Side-chain changes in a minibinder against a Bacillus wiedmannii CdiI domain

The target was a CdiI immunity protein domain-containing protein from Bacillus wiedmannii, modelled as this sequence: MDKIPPILLTNIDTLDAVFQFLAGTFHQDTFYEDALKELLEETHKEYLQDAIVFLSEFLKNDYSSEEKREYIRYSADGIYFEGLEITPLEWLENIVEILKQTVRVY

The site was a largely helical surface on which leucine, isoleucine and valine lay among glutamates and a few basic residues. The starting minibinder had 87 residues: SHSALFKEFFSRLDEIRKDLKNASPEEADKEFLERGKKVKEEVLEKFFKEGKITEEQKEKLSESLNFFIDIIKNILVRALKIKEANQ

Predicted structure:
């Protein structure tokens, strides 16, 4: 609650799911590449399918790009996006695409 | 902002995956890597020639795209091994 940006007071179920996914997967003590490999190798297909849904809903929301980038940075606070040559928004779009390709091969 | 670059890259990787859905695990491992690296080089060169990325950005993006190729390749190969074992 104390660190939730103001734009988050609508659509709470989707935003909470996005936060729990990003904070739980990409926390400060891991490199995102290792965390992603671990997620894809160890996580049930159904969970990945659910993540695709709520992440895609978040990406399609009417929030501005700046608001979305701020929320992604807040939620995945272990990631140094400037080192990736990828904005937080681009990064999340890429993660969703990787999840989609993962579920397609199973 | 490299969204167009990523969209084109992943779209082309998905076509490679479709082409290899019935390959042996060994064929998929080799072919996805080779074709994926070629797609990466073509996409990066295209955006570089169009002036949309610098040489330094191209190098950094190349590292990220290599990682995506590897992770998708391994997922595909694992799925094909499971399919082969169940036949």
């Amino acid at each position: 609650m104390d660190k939730i940006p103001p734009i988050l007071l609508t659509n709470i179920d989707t935003l909470d799911a996005v936060f729990q996914f990003l904070a739980g997967t990409f926390h400060q003590d891991t490199f995102y590449e290792d965390a992603l490999k671990e997620l894809l190798e160890e996580t049930h297909k159904e969970y990945l399918q659910d993540a695709i849904v709520f992440l895609s809903e978040f990406l399609k929301n009417d929030y501005s790009s700046e608001e979305k980038r701020e929320y992604i940075r807040y939620s995945a606070d272990g990631i140094y996006f400037e080192g990736l040559e990828i904005t937080p928004l681009e990064w999340l779009e890429n993660i969703v695409e990787i999840l989609k390709q993962t579920v397609r091969v199973y | 902002s490299h969204s167009a670059l990523f969209k084109e890259f992943f779209s082309r990787l998905d076509e490679i995956r479709k082409d290899l859905k019935n390959a042996s695990p060994e064929e998929a491992d080799k072919e996805f890597l080779e074709r994926g690296k070629k797609v990466k080089e073509e996409v990066l060169e295209k955006f570089f020639k169009e002036g949309k990325i610098t040489e330094e950005q191209k190098e950094k993006l190349s590292e990220s795209l290599n990682f995506f190729i590897d992770i998708i390749k391994n997922i595909l190969v694992r799925a094909l091994k499971i399919k082969e074992a169940n036949q």

Binder helix 1 ran along the target from Glu90 to Val105, while binder helix 3 reached from the target's Glu85 loop, past Leu36 and Leu40, to Tyr106. All structures and effects on binding were computational predictions, not measurements. Each trial was compared with the parent, the best design up to that point.

In trial 1, R78F sharply decreased predicted affinity. Binder Arg78, in helix 3, had hydrogen-bonded to target Tyr106, and the variant could not be placed reliably on the target. Phenylalanine lacks arginine's long, polar reach, which probably mattered here.

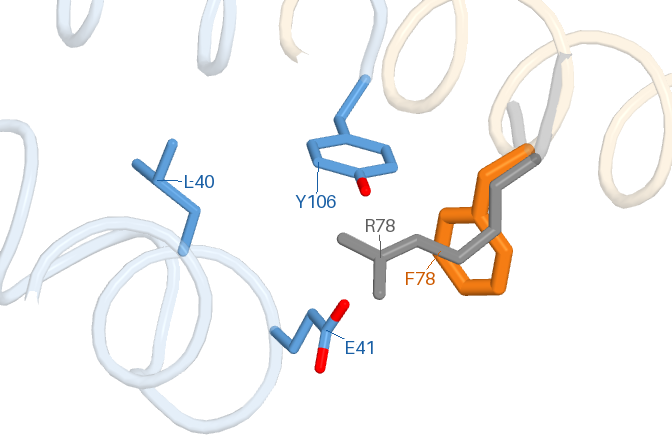
R78F laid onto the parent's pose near target Leu40, Glu41 and Tyr106, with the old side chain gray, the new one orange and target residues blue. The close-ups each come from a single predicted structure, whose polar contacts are dashed; only those that persist from model to model count as bonds in the text.

For I71D, in trial 2, predicted binding deteriorated. Binder Ile71 had rested against target Leu36, Lys37 and Leu40 from helix 3, and no dependable complex emerged without it. The cost of burying a carboxylate beside leucines presumably outweighed any attraction to the lysine.

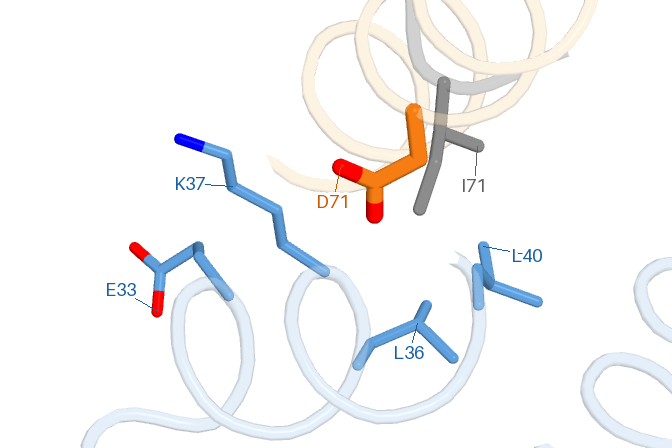
I71D with target Glu33, Leu36, Lys37 and Leu40.

When F67N was made in trial 3, binding was expected to be poorer. The binder's Phe67 ring, a turn from Ile71, had covered target Glu33, Leu36 and Lys37. The variant's placement was uncertain, but small, polar asparagine probably could not replace that broad surface.

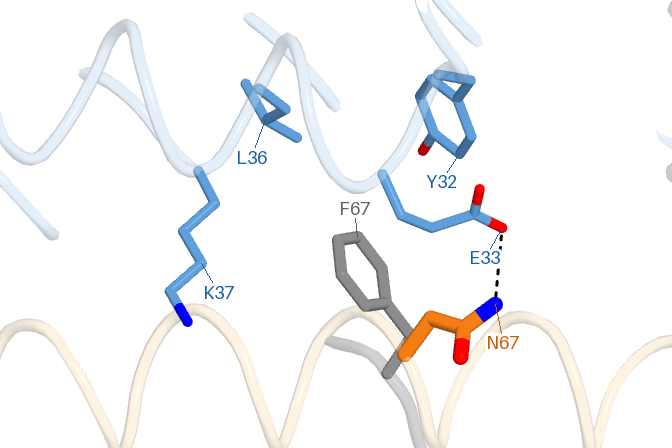
F67N with target Tyr32, Glu33, Leu36 and Lys37.

Trial 4 evaluated D14E, which gave a looser predicted binder than the parent. Binder Asp14, in helix 1, had formed a salt bridge with target Arg104. Glutamate kept the charge yet yielded no well-defined complex, suggesting that side-chain length also counted.

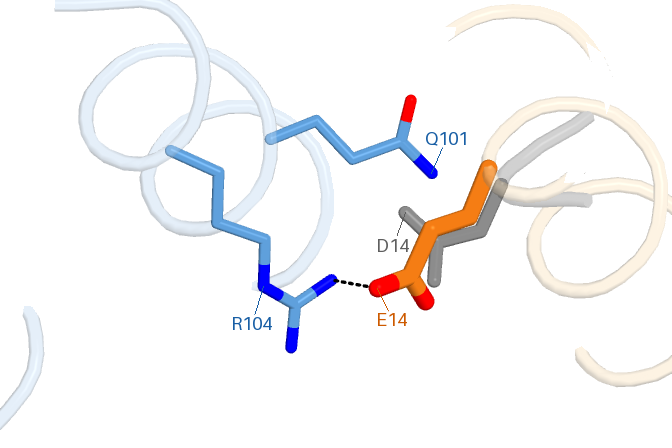
D14E with target Gln101 and Arg104.

Checked in silico in trial 5, D14S looked like a large downgrade. Serine removed the charge that paired with target Arg104, and the binding mode was again unresolved. Together, the two changes implied a preference for a short acidic side chain.

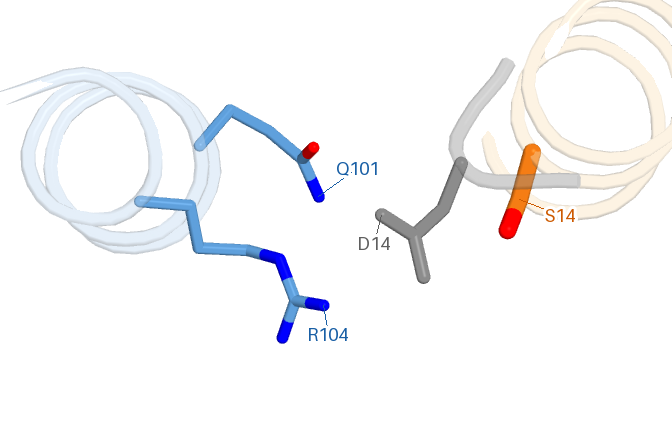
D14S with target Gln101 and Arg104.

With S3R in place in trial 6, modelled binding was stronger than the parent's. Binder Ser3, at the start of helix 1, had made a backbone hydrogen bond to target Glu90. Arginine lay against Glu90 and formed a salt bridge with target Glu93. Matching this acidic patch apparently outweighed the loss of packing by binder Ile75 and Ala79 against target Tyr106. The change was carried forward.

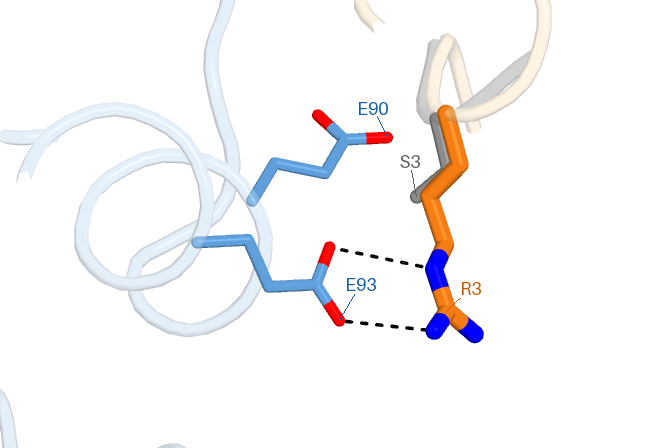
S3R with target Glu90 and Glu93.

In trial 7, F68I greatly decreased computed affinity relative to the new parent. Binder Phe68, in helix 3, had contacted target Asn94 and Ile98. No trustworthy arrangement was found for the variant, perhaps because the shorter, branched isoleucine could not fill the ring's space.

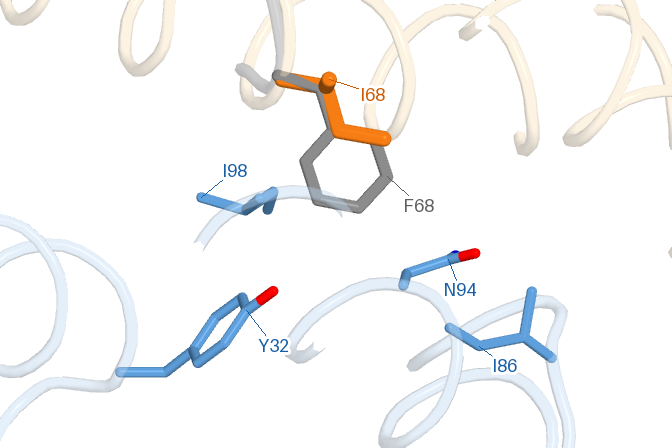
F68I with target Tyr32, Ile86, Asn94 and Ile98.

For R78A, in trial 8, predicted binding deteriorated severely. In this parent, binder Arg78 lay against target Glu41 and hydrogen-bonded to its backbone, whereas alanine met target Leu40. The binder shifted, its Ser64 bonding to the backbone of target Leu84 and its Phe67 reaching target Phe26 and Ile79. Meanwhile, binder Arg3 and Phe6 lost packing against target Glu90, and Phe6 also left target Asn94. Arginine may therefore have helped hold the binder in register.

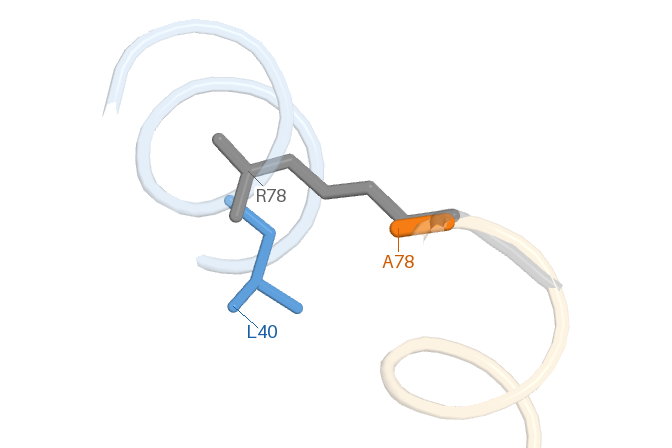
R78A with target Leu40, the parent binder laid onto the new pose.

When Q57H was made in trial 9, binding was expected to be far poorer. Binder Gln57, early in helix 3, had both leaned on and hydrogen-bonded to target Glu85. The variant had no convincing placement, and a rigid imidazole may have been unable to reproduce the amide's geometry.

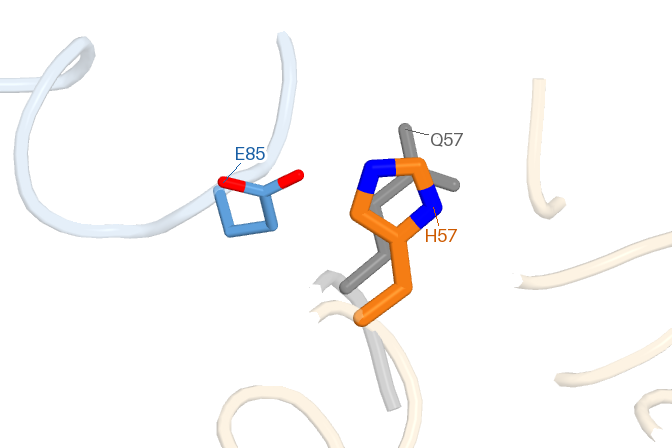
Q57H with target Glu85.

Trial 10 evaluated R3D, which gave a much looser predicted binder. The change removed the positive partner of target Glu93, and the complex became ill-defined. Repulsion from target Glu90 and Glu93 would fit both this result and arginine's advantage over serine.

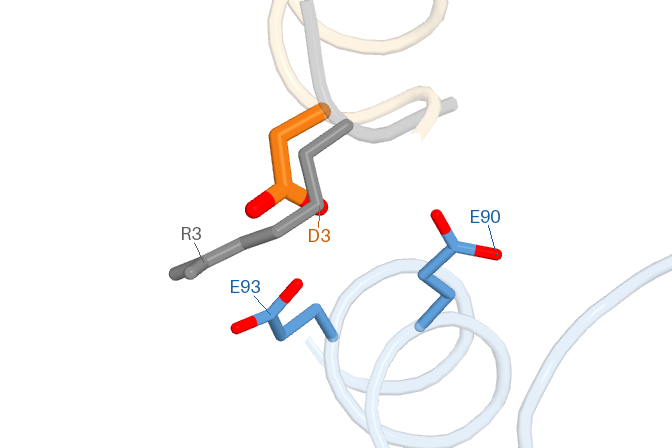
R3D with target Glu90 and Glu93.

Checked in silico in trial 11, L76Q looked like a major downgrade. Binder Leu76, in helix 3, had only grazed target Val105, yet the variant found no reliable position. So slight a contact did not explain the loss.

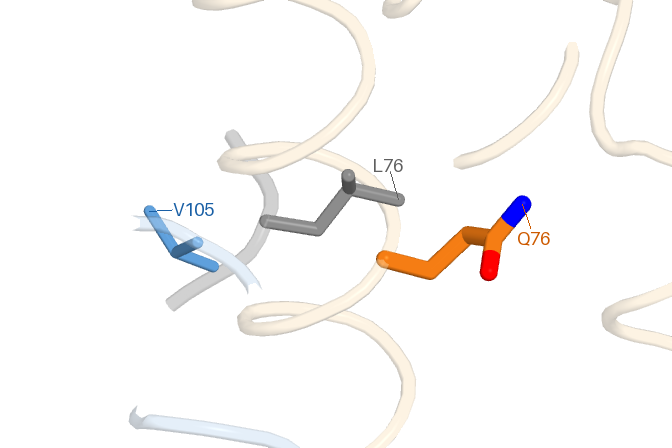
L76Q with target Val105.

With Q57N in place in trial 12, modelled binding was much weaker. The shorter amide scarcely reached target Glu85, which also lost its hydrogen bond from binder His2 and its contact with binder Leu61. Binder Arg3 moved its packing from target Glu90 to Glu93. As with histidine, glutamine's reach and flexibility seemed hard to replace.

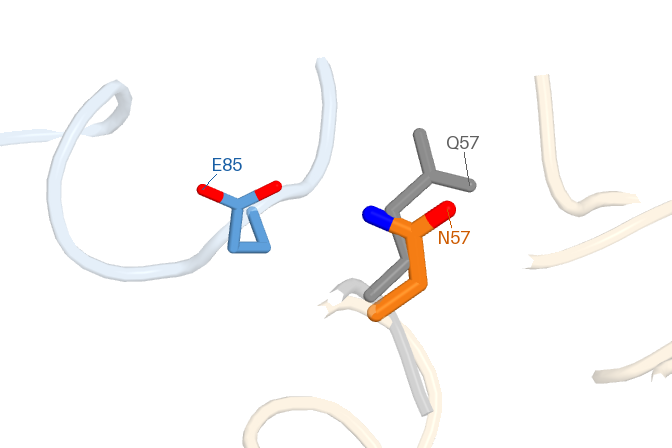
Q57N with target Glu85.

In trial 13, F6W+F10D steeply decreased predicted affinity. On helix 1, binder Phe6 had sat against target Ile86, Glu90 and Asn94. Binder Phe10 had covered target Asn94, Glu97 and Ile98, with a backbone hydrogen bond to Gln101. The variant's placement was uncertain. Tryptophan may have crowded its site, or aspartate may have suited Glu97 and Ile98 poorly, but the effects could not be separated.

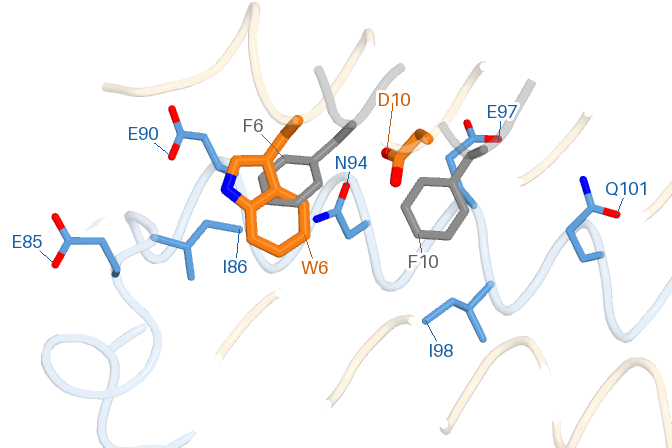
F6W+F10D with target Ile86, Glu90, Asn94, Glu97, Ile98 and Gln101.

For I72L, in trial 14, predicted binding improved. Binder Ile72, in helix 3, had merely brushed target Gln101, whereas leucine settled against both Ile98 and Gln101. Branching farther from the backbone probably brought nonpolar surface closer to the target helix. Although binder Phe68 lost contact with target Asn94, the change joined S3R in the parent.

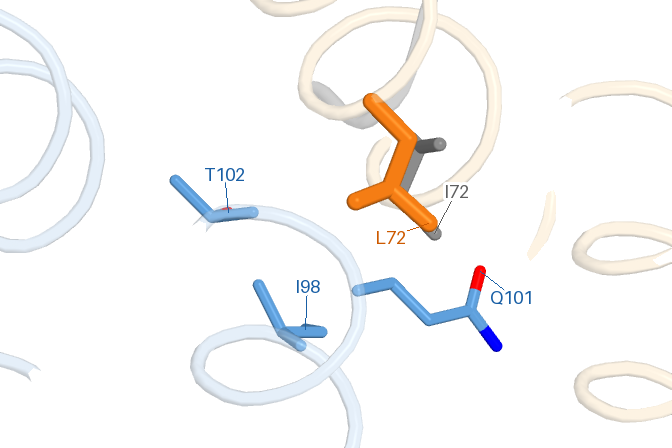
I72L with target Ile98, Gln101 and Thr102.

When S64N+F67M was made in trial 15, binding was expected to be comparable to the parent's. In helix 3, binder Ser64 had hardly met target Ile86, while asparagine hydrogen-bonded to the backbone of target Leu84. Methionine kept the ring's contacts with target Tyr32 and Glu33 but not with Leu36 and Lys37. Binder Asp70 approached the like-charged target Glu33, and binder Ile75 regained target Tyr106. Binder Arg3, Ile71 and Leu72 lost packing against target Glu90, Leu40 and Gln101, respectively. Gains and losses may have cancelled, and the parent was retained.

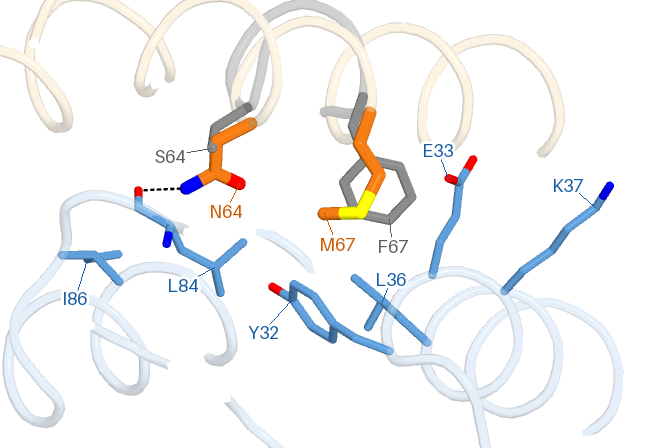
S64N+F67M with target Tyr32, Glu33, Leu36, Lys37, Leu84 and Ile86.

Trial 16 evaluated N74D+I75A, which gave a tighter predicted binder. In binder helix 3, neither Asn74 nor Asp74 made a persistent target contact. Binder Ile75 had touched target Leu40, Thr102 and Val105, while alanine kept only Thr102. Elsewhere, binder Arg3 gained packing against target Leu89 and Glu93, binder Phe68 recovered target Asn94, and binder Arg78 lost its bond to the target Glu41 backbone. The helices may have seated better, though neither change could be credited alone. Both were carried forward.

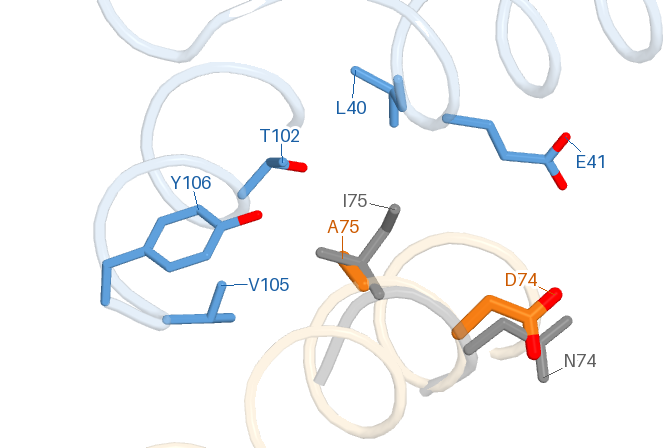
N74D+I75A with target Leu40, Glu41, Thr102, Val105 and Tyr106.

Checked in silico in trial 17, I71E looked like a downgrade. Glutamate kept contact with target Lys37 but gave up Leu36 and Leu40. Binder Asp74 gained a salt bridge with target Lys37, and binder Arg78 bonded to the target Leu40 backbone. However, binder Phe67 left Lys37, and binder Arg3 lost packing against target Leu89 and Glu93. As with I71D, an acid seemed ill suited to the leucine patch.

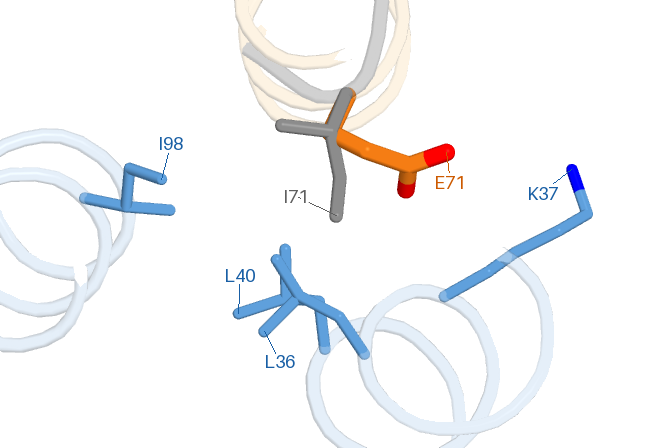
I71E with target Leu36, Lys37, Leu40 and Ile98.

The best design, S3R+I72L+N74D+I75A, had a confidently modelled interface and was predicted to bind far better than the starting design: SHRALFKEFFSRLDEIRKDLKNASPEEADKEFLERGKKVKEEVLEKFFKEGKITEEQKEKLSESLNFFIDILKDALVRALKIKEANQ

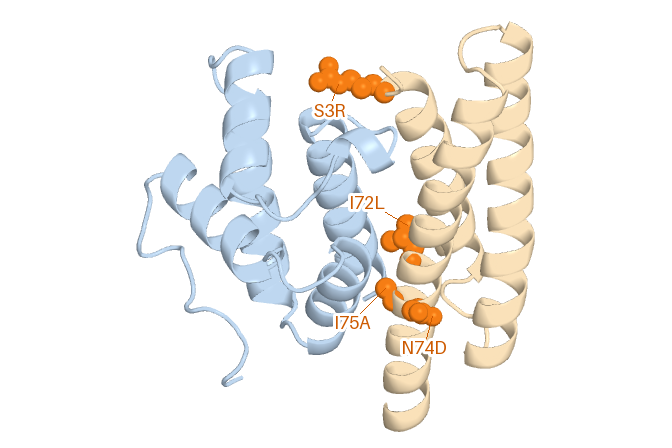
The whole final complex, with the target pale blue, the binder pale orange and the side chains of S3R+I72L+N74D+I75A as orange spheres.

On binder helix 1, the predictions favored complementary charges flanking an aromatic center: Arg3 for target Glu93, the short Asp14 for target Arg104, and Phe6 and Phe10 between them, although those rings were changed only together. On binder helix 3, they favored the long amide of Gln57 for target Glu85, large nonpolar residues at 67 and 71 for the target's Tyr32 to Leu40 stretch, and Phe68 and Leu72 around target Ile98. They also favored binder Leu76 near target Val105, binder Arg78 near target Glu41, and the binder's Asp74 and Ala75 as a pair. They disfavored acids at binder positions 3 and 71, amides at 67 and 76, isoleucine at 68, nonpolar replacements at 78, and even conservative changes of length at 14 and 57.